# Reading a binder against an HPr phosphocarrier protein, change by change

Start with an arginine. It sits two residues past the histidine that HPr proteins use to pass phosphate along, with a second arginine nearby, so this patch of the target is strongly positive. A binder that settles here has to answer that charge and also cover the greasy helix surface beside it.

The target is the HPr family phosphocarrier protein from Thiopseudomonas alkaliphila. The binder is an antibody Fv with a heavy chain (HC) and a light chain (LC). Every structure and binding outcome below is computed, not measured.

Target sequence: MLTTQLTIVNQRGLHGRASMKFVELARRFPCEIQAGTSLEQLVDGKNILSLMLLAAAKGQQIVITAKGEAQQEAITALTELVEAGFYEEQ

Starting binder: VH: EVKLQESGPSLVKPSQTLSLTCSVTGDSATFDEWSWIRQFPGNRLEYMGFVELGGSTYYNPSLKSRISITRDTSKNQYYLDLNSVTTEDTAVYYCANLLFGYWGQGTTVTVSS VL: DIELTQSPATLSVTPGNSVSISCRASQSISAAGGFKFLFWYQQKSHESPRLLIKYADELASGIPSRFSGSGSGTDFTLSINSVETEDLAVYFCQQENYNGTTFGGGTKLEIK

Folding the sequences together gives this model.
Amino acid sequence: MLTTQLTIVNQRGLHGRASMKFVELARRFPCEIQAGTSLEQLVDGKNILSLMLLAAAKGQQIVITAKGEAQQEAITALTELVEAGFYEEQ
Amino acid sequence: EVKLQESGPSLVKPSQTLSLTCSVTGDSATFDEWSWIRQFPGNRLEYMGFVELGGSTYYNPSLKSRISITRDTSKNQYYLDLNSVTTEDTAVYYCANLLFGYWGQGTTVTVSS
Amino acid sequence: DIELTQSPATLSVTPGNSVSISCRASQSISAAGGFKFLFWYQQKSHESPRLLIKYADELASGIPSRFSGSGSGTDFTLSINSVETEDLAVYFCQQENYNGTTFGGGTKLEIK
């Protein structure tokens, strides 16, 4: 299992459009992917409603875990997406 | 099955405000964002903006001074207001949830004296 | 804003043959893990647009496998293998970038 902690950098944070980008990218990988505001509050990273409810804002930290086949590739891709601010205004 | 339907006037005079309603029926519990797109004569599509379930909006900069997108979640309705229209605003207006690929049937609005 | 230029504007094809439609962006379309924010739509006469291709190369739900998308950077292609008469439509590319969504001008596919 791989774990990373990232800062939300886009103005709107993890709102619906950003959450959908996360979910659709995560669904391209066979591994289990979870995300949350802490390791104790992880939700399914392939579930749009669960991610939206995190309501992570610009400047807040999120934790992403990946477990299984292609876990490193998943972490790398999701890290790139989050660090790019979901390709939204920062 | 989710259905989106646009309604409002088909004829608006120049300088007036164009007001449209998008009514959503069916199971849309996972939808959190509602967009307006218009299509001009000659097929060109223009993205106008969206409103989120929480009330946050995005507007195309070319329309930003004239556009307002709002919602009434108790009615499952989403509204477009476009101020100070001209004949160049004549188009078919669509509401859509682009995240899931749902589009309304469109409503034709003509701006003419 | 990223300008999308489609070519050709009109394309005529005999059923059973294959076609390609080009979409060129004025700036590179960003990607994370091969994830490109470019989409293709089909619009038949008197209908609203229908999503065909997501993220440049992913087939949308319910779309026949004769449709496919490819490309990267500024150059993207929609391909239709073995065109059917029901494919008569206008096809649009669409992109999403930092605070901007734009559409291509459309390509009309005519069936001979």
């Amino acid at each position: 299992m791989l774990t990373t902690q990232l800062t939300i950098v886009n103005q709107r944070g993890l709102h619906g459009r950003a959450s959908m980008k996360f979910v659709e990218l995560a669904r391209r990988f066979p591994c289990e992917i979870q995300a949350g505001t802490s390791l104790e509050q992880l939700v399914d990273g392939k579930n749009i409603l669960s991610l939206m409810l995190l309501a992570a804002a610009k400047g807040q930290q999120i934790v992403i875990t990946a477990k299984g086949e292609a876990q490193q590739e998943a972490i790398t891709a999701l890290t790139e997406l989050v660090e790019a601010g979901f390709y939204e205004e920062q | 099955e989710v259905k989106l339907q646009e309604s409002g006037p088909s004829l608006v005079k120049p300088s007036q405000t164009l007001s449209l309603t998008c009514s959503v029926t069916g199971d849309s519990a996972t939808f959190d964002e509602w967009s307006w797109i218009r299509q001009f004569p000659g097929n060109r599509l223009e993205y106008m903006g969206f409103v989120e379930l929480g009330g946050s909006t995005y507007y195309n900069p070319s329309l930003k001074s004239r556009i307002s997108i709002t919602r009434d979640t108790s009615k499952n309705q989403y509204y477009l207001d476009l101020n100070s229209v001209t004949t160049e605003d004549t188009a078919v207006y669509y509401c859509a949830n682009l995240l899931f690929g749902y589009w309304g049937q469109g409503t034709t609005v003509t701006v003419s004296s | 804003d990223i300008e999308l230029t489609q070519s050709p504007a009109t394309l005529s094809v005999t059923p059973g043959n294959s076609v390609s439609i080009s979409c060129r962006a004025s700036q590179s379309i960003s990607a994370a893990g091969g994830f490109k924010f470019l989409f293709w739509y089909q619009q038949k006469s008197h209908e609203s647009p229908r999503l065909l291709i997501k993220y440049a190369d992913e087939l949308a739900s319910g779309i026949p496998s004769r449709f496919s998308g490819s490309g990267s950077g500024t150059d993207f292609t929609l391909s239709i293998n073995s065109v059917e008469t029901e494919d008569l439509a206008v096809y649009f590319c669409q992109q999403e970038n930092y605070n901007g969504t734009t559409f291509g001008g459309g390509t009309k596919l005519e069936i001979k």

Numbers simply count along each chain as shown. The arginine is target R17, its partner is R12, and the histidine is H15. In the starting model, HC E33 forms a salt bridge with R17, and LC E96 bridges R17 and K21. LC F35 covers K21, E24, L25 and R28, while several light-chain residues gather around Y87. Each candidate below changes the parent sequence, meaning the best design so far.

## LC F to L at position 35, LC Y to R at position 98

Would ordering both changes give a better predicted binder than the parent? F35 packs on K21, E24, L25 and R28. Y98 pairs with Y87 backbone to backbone and packs on Y87 and E88.

Yes, a better binder is predicted, and both changes carry forward. L35 keeps all four neighbors, and the R98 side chain hydrogen-bonds to the backbone of E88. A positive residue beside acidic E88 probably helps, but the two effects can't be separated.

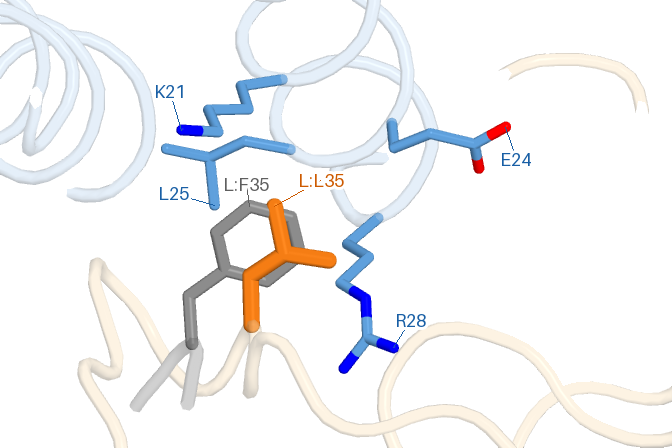
LC F to L at position 35 near target K21, E24, L25 and R28, with the old side chain gray, the new one orange and the target blue. Each close-up shows one of several predicted models, with close polar atoms joined by dashes; only those that persist from model to model count as bonds in the text.

## LC L to R at position 35

Up, down, or flat: where does predicted binding go after this change? The new L35 lies across K21, E24, L25 and R28.

Far down, by prediction, so L35 stays. The model finds no dependable placement for the arginine, so there are no new contacts to read. A likely reason is that a charged group is a poor replacement for a greasy one against L25.

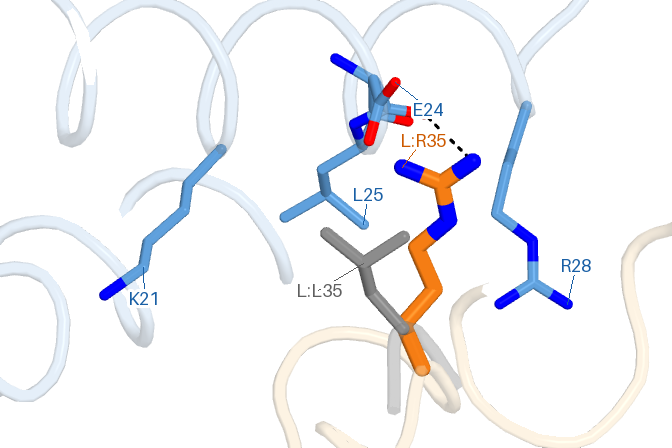
LC L to R at position 35, with target K21, E24, L25 and R28.

## HC D to G at position 32, LC S to Q at position 30, LC E to D at position 58

What is the expected effect of this trio on binding? The HC D32 side chain hydrogen-bonds to the backbone of G16 and packs on M52. LC S30 packs on Y87, and LC E58 sits near E24, acid facing acid.

No real effect is expected, and the parent stays. G32 only grazes G16, Q30 still packs on Y87, and D58 still faces E24. HC F31 now reaches L49 and M52, which may offset the lost hydrogen bond.

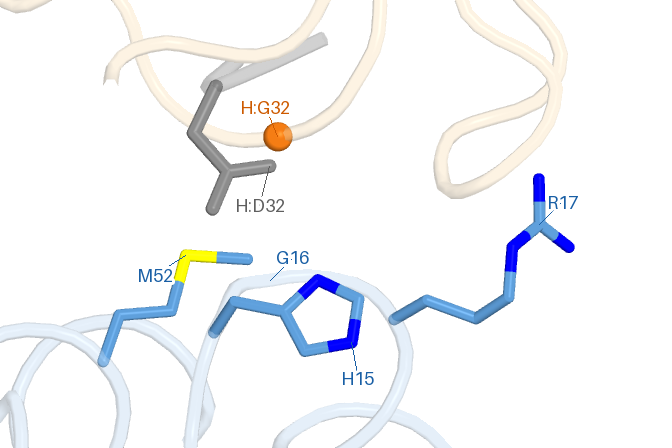
HC D to G at position 32, with target H15, G16, R17 and M52.

## HC T to I at position 30, HC D to S at position 32, HC E to V at position 33

Is the target predicted to be held less tightly after these three changes? T30 packs on L49, D32 holds the backbone of G16, and E33 forms salt bridges with both R12 and R17.

Yes, much less tightly, the model predicts, and none is kept. It gives no trustworthy pose to inspect. Valine has no charge to offer two arginines, which may weigh heavily, though the three changes can't be told apart.

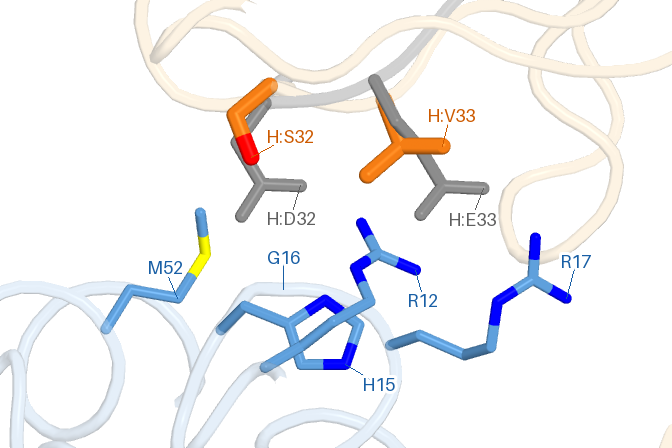
HC D to S at position 32 and E to V at position 33, laid onto the parent's pose, with target R12, H15, G16, R17 and M52.

## LC A to V at position 32

Does this change raise, lower, or preserve predicted binding? A32 packs on L81 and Y87.

It raises predicted binding, and V32 joins the parent sequence. Valine touches the same two residues, while nearby N97 now packs on Y87 and Y55 hydrogen-bonds to E24. The likely gain is simply more greasy surface against L81.

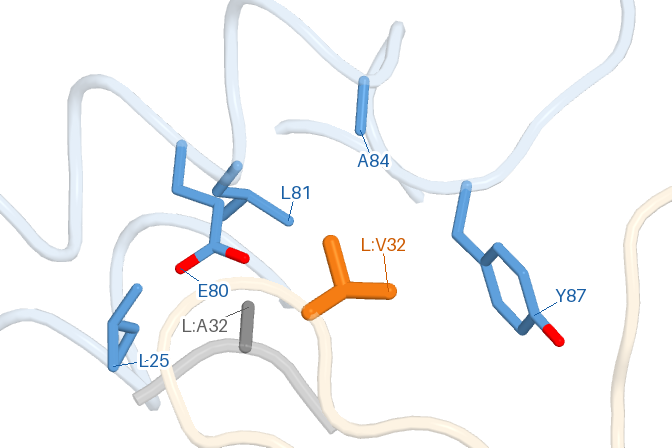
LC A to V at position 32, with target L25, E80, L81, A84 and Y87.

## LC V to A at position 32, LC R to Y at position 98

Is predicted binding increased, decreased, or unchanged when both positions return to their starting residues? V32 packs on L81 and Y87. The R98 side chain hydrogen-bonds to the backbone of A84 and E88 and packs on Y87 and E88.

Decreased, by prediction, so V32 and R98 stay. Y98 regains its backbone pairing with Y87 but loses the arginine's hydrogen bonds. Having less greasy surface at position 32 probably contributes, as the previous candidate suggests; the share due to position 98 is unclear.

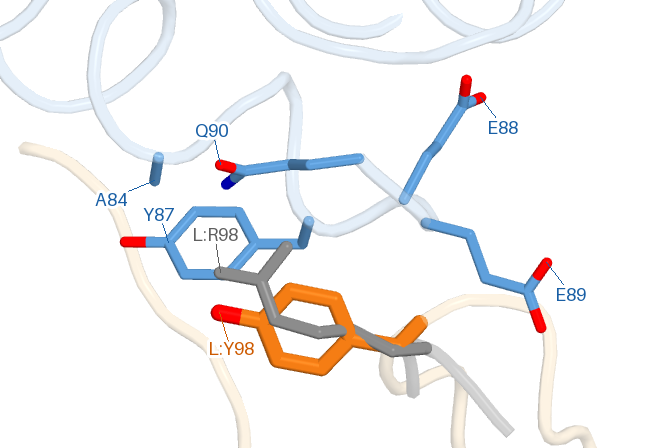
LC R to Y at position 98, with target A84, Y87, E88, E89 and Q90.

## HC L to P at position 99, LC S to I at position 30, LC T to Y at position 101

Would this set make a better predicted binder than the parent? HC L99 packs on G16, R17 and M20. LC S30 and T101 have no steady contact with the target.

Yes, a better one is predicted, and all three changes carry forward. P99 keeps only R17, but I30 now packs on Y87 and Y101 hydrogen-bonds to R17. Two formerly idle positions finding contacts is a plausible reason, though no single change can claim the gain.

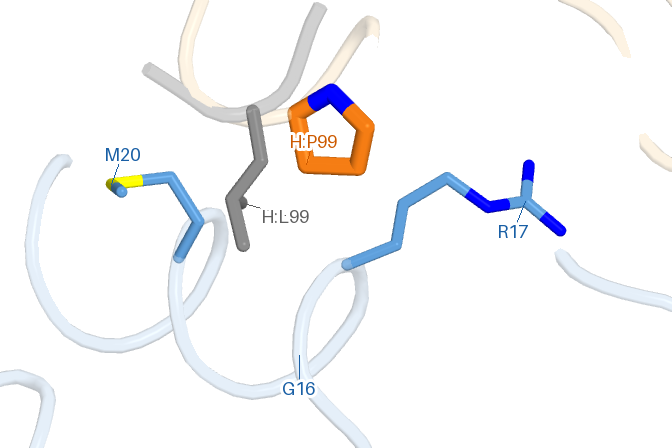
HC L to P at position 99, with target G16, R17 and M20.

## HC E to Y at position 52, LC F to N at position 37, LC R to W at position 98

Up, down, or flat: what is predicted for binding with these three? HC E52 forms a salt bridge with R12. LC F37 packs on K21 and Y87, and LC R98 holds the backbone of A84 and E88.

Sharply down, the model predicts, and the parent stands. No reliable pose emerges. The set removes a negative charge facing R12 and an aromatic ring beside Y87, either of which could matter.

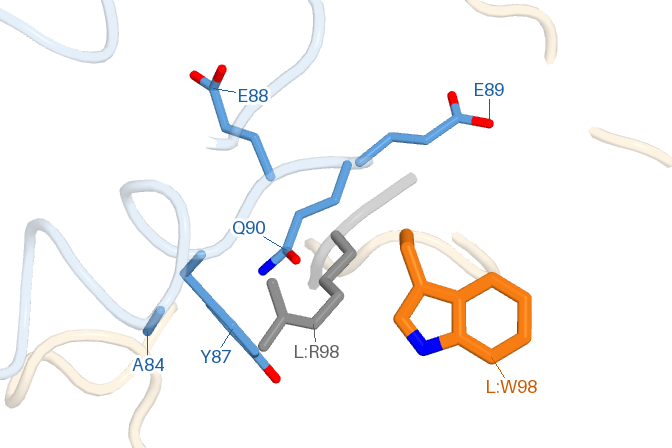
LC R to W at position 98, laid onto the parent's pose, with target A84, Y87, E88, E89 and Q90.

## HC E to K at position 52

What effect on binding is expected from this change alone? E52 forms a salt bridge with R12.

Expect much weaker binding, according to the prediction; E52 stays. The new pose is too uncertain to read, but lysine and R12 are both positive, so attraction probably turns into repulsion.

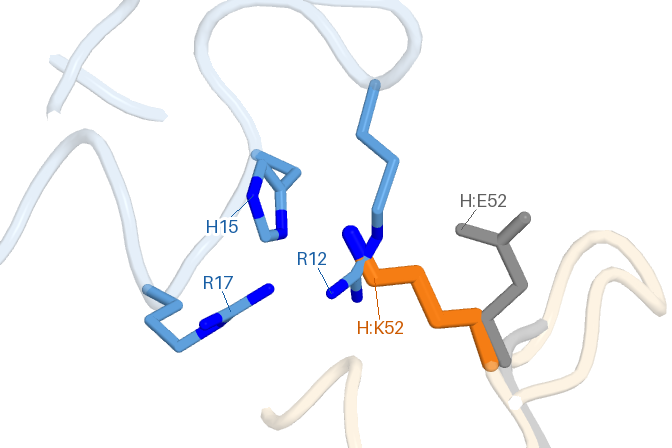
HC E to K at position 52, laid onto the parent's pose, with target R12, H15 and R17.

## HC D to E at position 32, LC A to P at position 31, LC L to Y at position 35

Is this candidate predicted to hold the target less tightly? HC D32 hydrogen-bonds to the backbone of G16, LC A31 merely brushes E80, and LC L35 packs on L25 and R28.

Yes, far less tightly, by prediction, and the parent is unchanged. E32 now reaches H15, P31 touches nothing steadily, and Y35 actually gains contacts, including L81. But HC E33 loses its salt bridge with R17, a likely part of the cost.

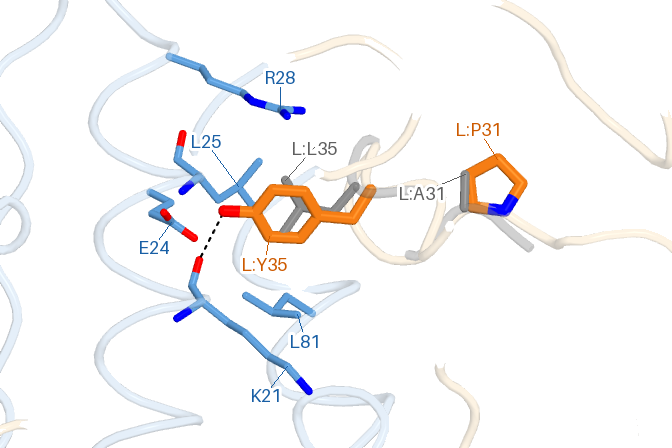
LC L to Y at position 35 and A to P at position 31, with target K21, E24, L25, R28 and L81.

## LC G to Y at position 33

Does a tyrosine here raise, lower, or preserve predicted binding? G33 contributes a backbone hydrogen bond to E80.

It lowers predicted binding, so the glycine stays. Y33 packs on T76 and A77, but Y55 loses its hydrogen bond to E24 and E58 its salt bridge with R28. The bulky ring probably disturbs its neighbors more than its own contacts repay.

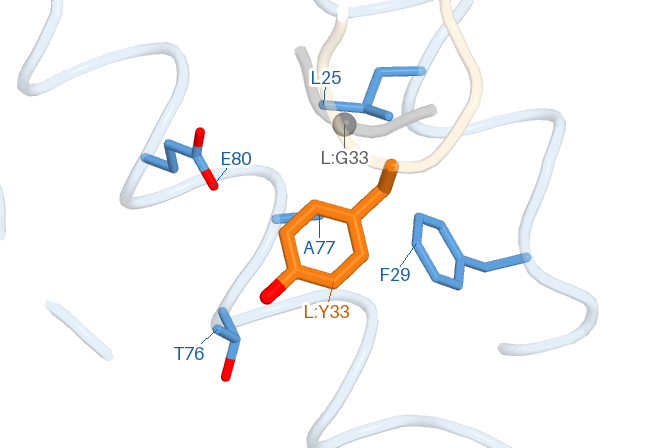
LC G to Y at position 33, with the old binder laid onto the new pose and target L25, F29, T76, A77 and E80.

## LC L to D at position 35

Is predicted binding increased, decreased, or unchanged with an acid here? L35 packs on L25 and R28.

Greatly decreased, by prediction, and L35 remains. D35 even forms a salt bridge with R28 and hydrogen-bonds to the backbone of L25. Those gains evidently don't suffice in the model, probably because a charge sits poorly against greasy L25.

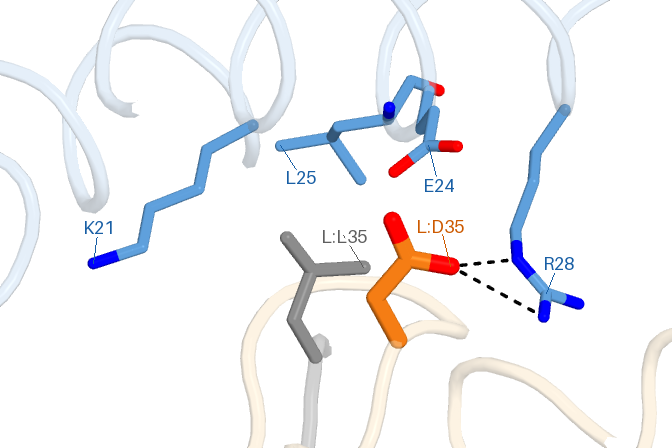
LC L to D at position 35, with target K21, E24, L25 and R28.

## HC P to L at position 99, LC E to I at position 58, LC R to N at position 98

Would these three improve on the parent's predicted binding? HC P99 packs on R17. LC E58 forms a salt bridge with R28 while sitting near E24, and LC R98 holds the backbone of A84 and E88.

No, a roughly equivalent binder is predicted, and the parent stays. L99 shifts to G16 and M20, I58 packs on E24, and the N98 side chain hydrogen-bonds to the backbone of E89. Losses and gains may simply balance.

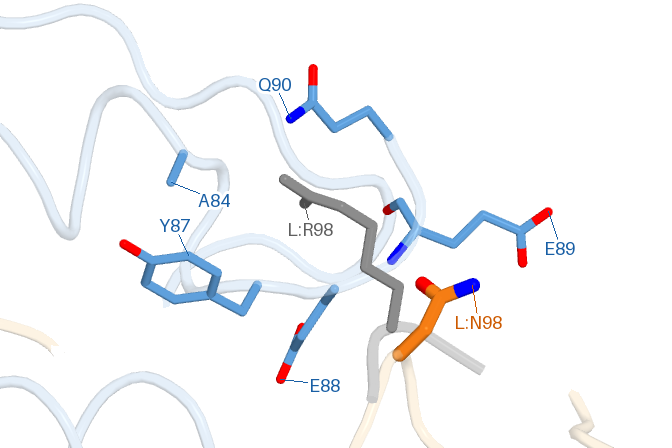
LC R to N at position 98, with target A84, Y87, E88, E89 and Q90.

## HC E to G at position 33, LC N to V at position 97

Up, down, or flat: where is binding predicted to go after this pair? HC E33 forms salt bridges with R12 and R17, and LC N97 packs on Y87.

Well down, the prediction says, and neither change is kept. G33 touches nothing steadily and V97 only skims Y87. Leaving two arginines without their acid is the likelier problem, though the pair was not split.

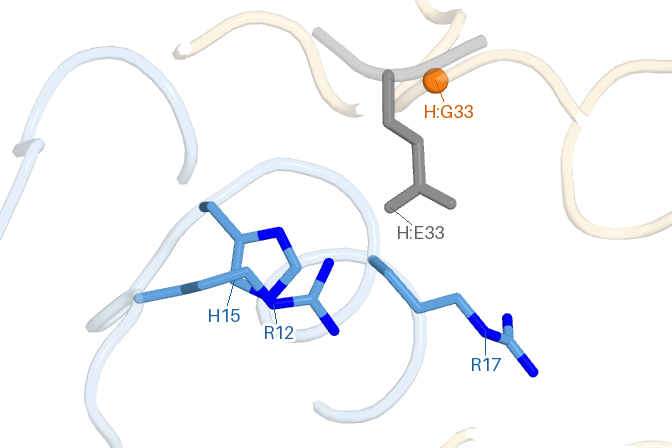
HC E to G at position 33, with target R12, H15 and R17.

## HC D to Y at position 32, HC E to K at position 52

What is the expected effect of this pair on binding? D32 hydrogen-bonds to the backbone of G16, and E52 forms a salt bridge with R12.

Much weaker binding is expected, and the parent stays. The modelled pose can't be trusted. Lysine at position 52 is already predicted to be very costly by itself, probably through repulsion from R12, so this says little about Y32.

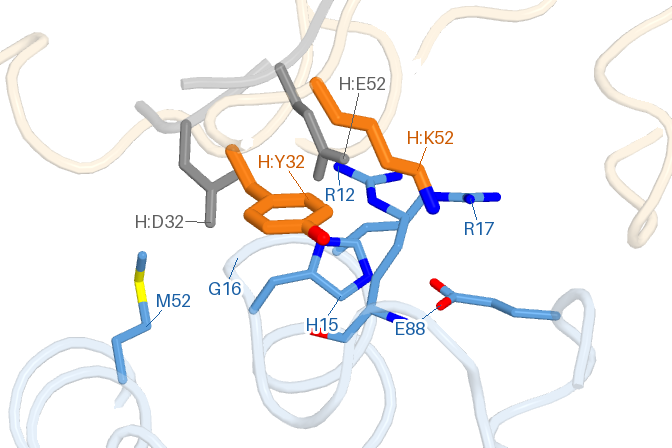
HC D to Y at position 32 and E to K at position 52, laid onto the parent's pose, with target R12, H15, G16, R17, M52 and E88.

## HC E to D at position 33, HC F to A at position 100, LC L to Y at position 35

Is the target predicted to be held less tightly with these three? HC E33 bridges R12 and R17, HC F100 packs on M20 and I48, and LC L35 packs on L25 and R28.

Yes, far less tightly, by prediction, and all three are dropped. Again there is no pose to rely on. Alanine offers M20 and I48 much less surface, which may be one cause among several.

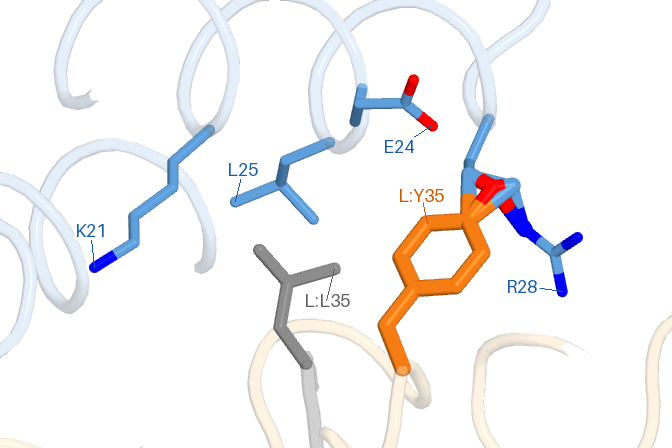
LC L to Y at position 35, with target K21, E24, L25 and R28.

## LC E to D at position 96

Does this change raise, lower, or preserve predicted binding? E96 forms salt bridges with both R17 and K21.

It lowers predicted binding, so E96 stays. D96 keeps K21 but loses R17. Aspartate has the same charge on a shorter side chain, which probably can't serve both partners.

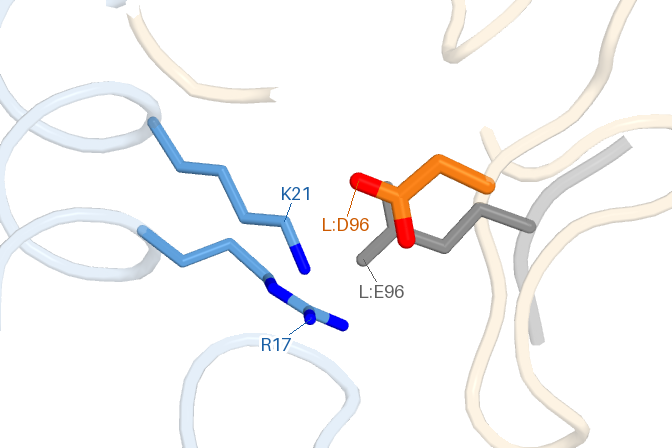
LC E to D at position 96, with target R17 and K21.

## HC T to D at position 30

Is predicted binding increased, decreased, or unchanged by this change? T30 packs on M52.

Essentially unchanged, by prediction, and T30 is kept. D30 packs on L49 instead. Elsewhere, LC I30 loses Y87 while HC F100 gains M52, so small shifts may cancel out.

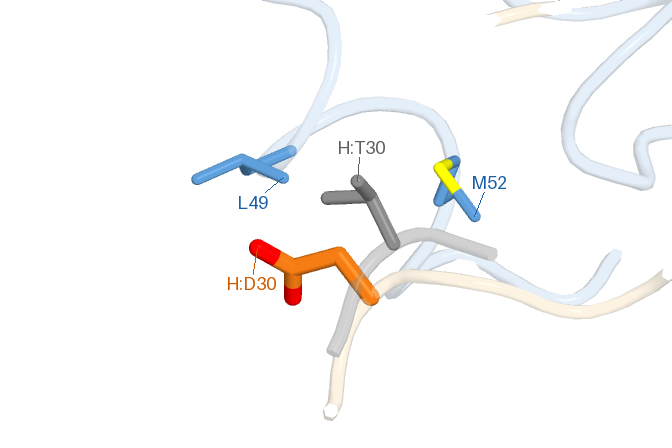
HC T to D at position 30, with target L49 and M52.

## The best design

The best candidate combines HC P99 with LC I30, V32, L35, R98 and Y101. It is predicted to bind far better than the starting binder, with a confidently modelled interface.

Best binder: VH: EVKLQESGPSLVKPSQTLSLTCSVTGDSATFDEWSWIRQFPGNRLEYMGFVELGGSTYYNPSLKSRISITRDTSKNQYYLDLNSVTTEDTAVYYCANLPFGYWGQGTTVTVSS VL: DIELTQSPATLSVTPGNSVSISCRASQSIIAVGGLKFLFWYQQKSHESPRLLIKYADELASGIPSRFSGSGSGTDFTLSINSVETEDLAVYFCQQENRNGYTFGGGTKLEIK

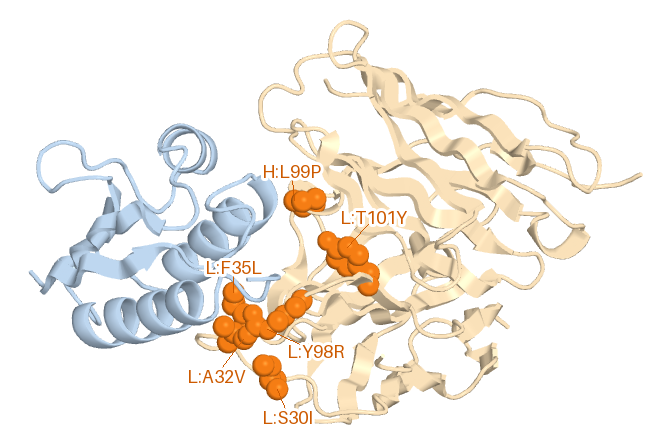
The whole complex, with the target pale blue, the binder pale orange and the side chains that differ from the start shown as orange spheres.

## What this target wants from a binder

The predictions favor acids facing the positive patch. HC E52 opposite R12 should stay negative, since lysine alone is predicted to be costly. LC E96 should keep its full length to serve R17 and K21. HC E33 looks important for R12 and R17, but every candidate that changed it changed something else too.

They also favor a compact greasy residue at LC 35, against L25. Arginine and aspartate are each predicted to fail there alone, and tyrosine appears only in combinations predicted to fail. LC 32 prefers valine to alanine beside L81 and Y87, and LC 33 is best left as glycine. HC F100 and LC F37 supply greasy contacts worth keeping, though neither was tested alone.

Other positions look more forgiving. HC T30 tolerates aspartate. HC D32, HC P99 and LC E58 each changed without a predicted loss in at least one combination. LC R98 suits the stretch around E88, yet asparagine also passed in company, so arginine may not be essential. Above all, the predictions favor avoiding positive charge near R12 and any charge against L25.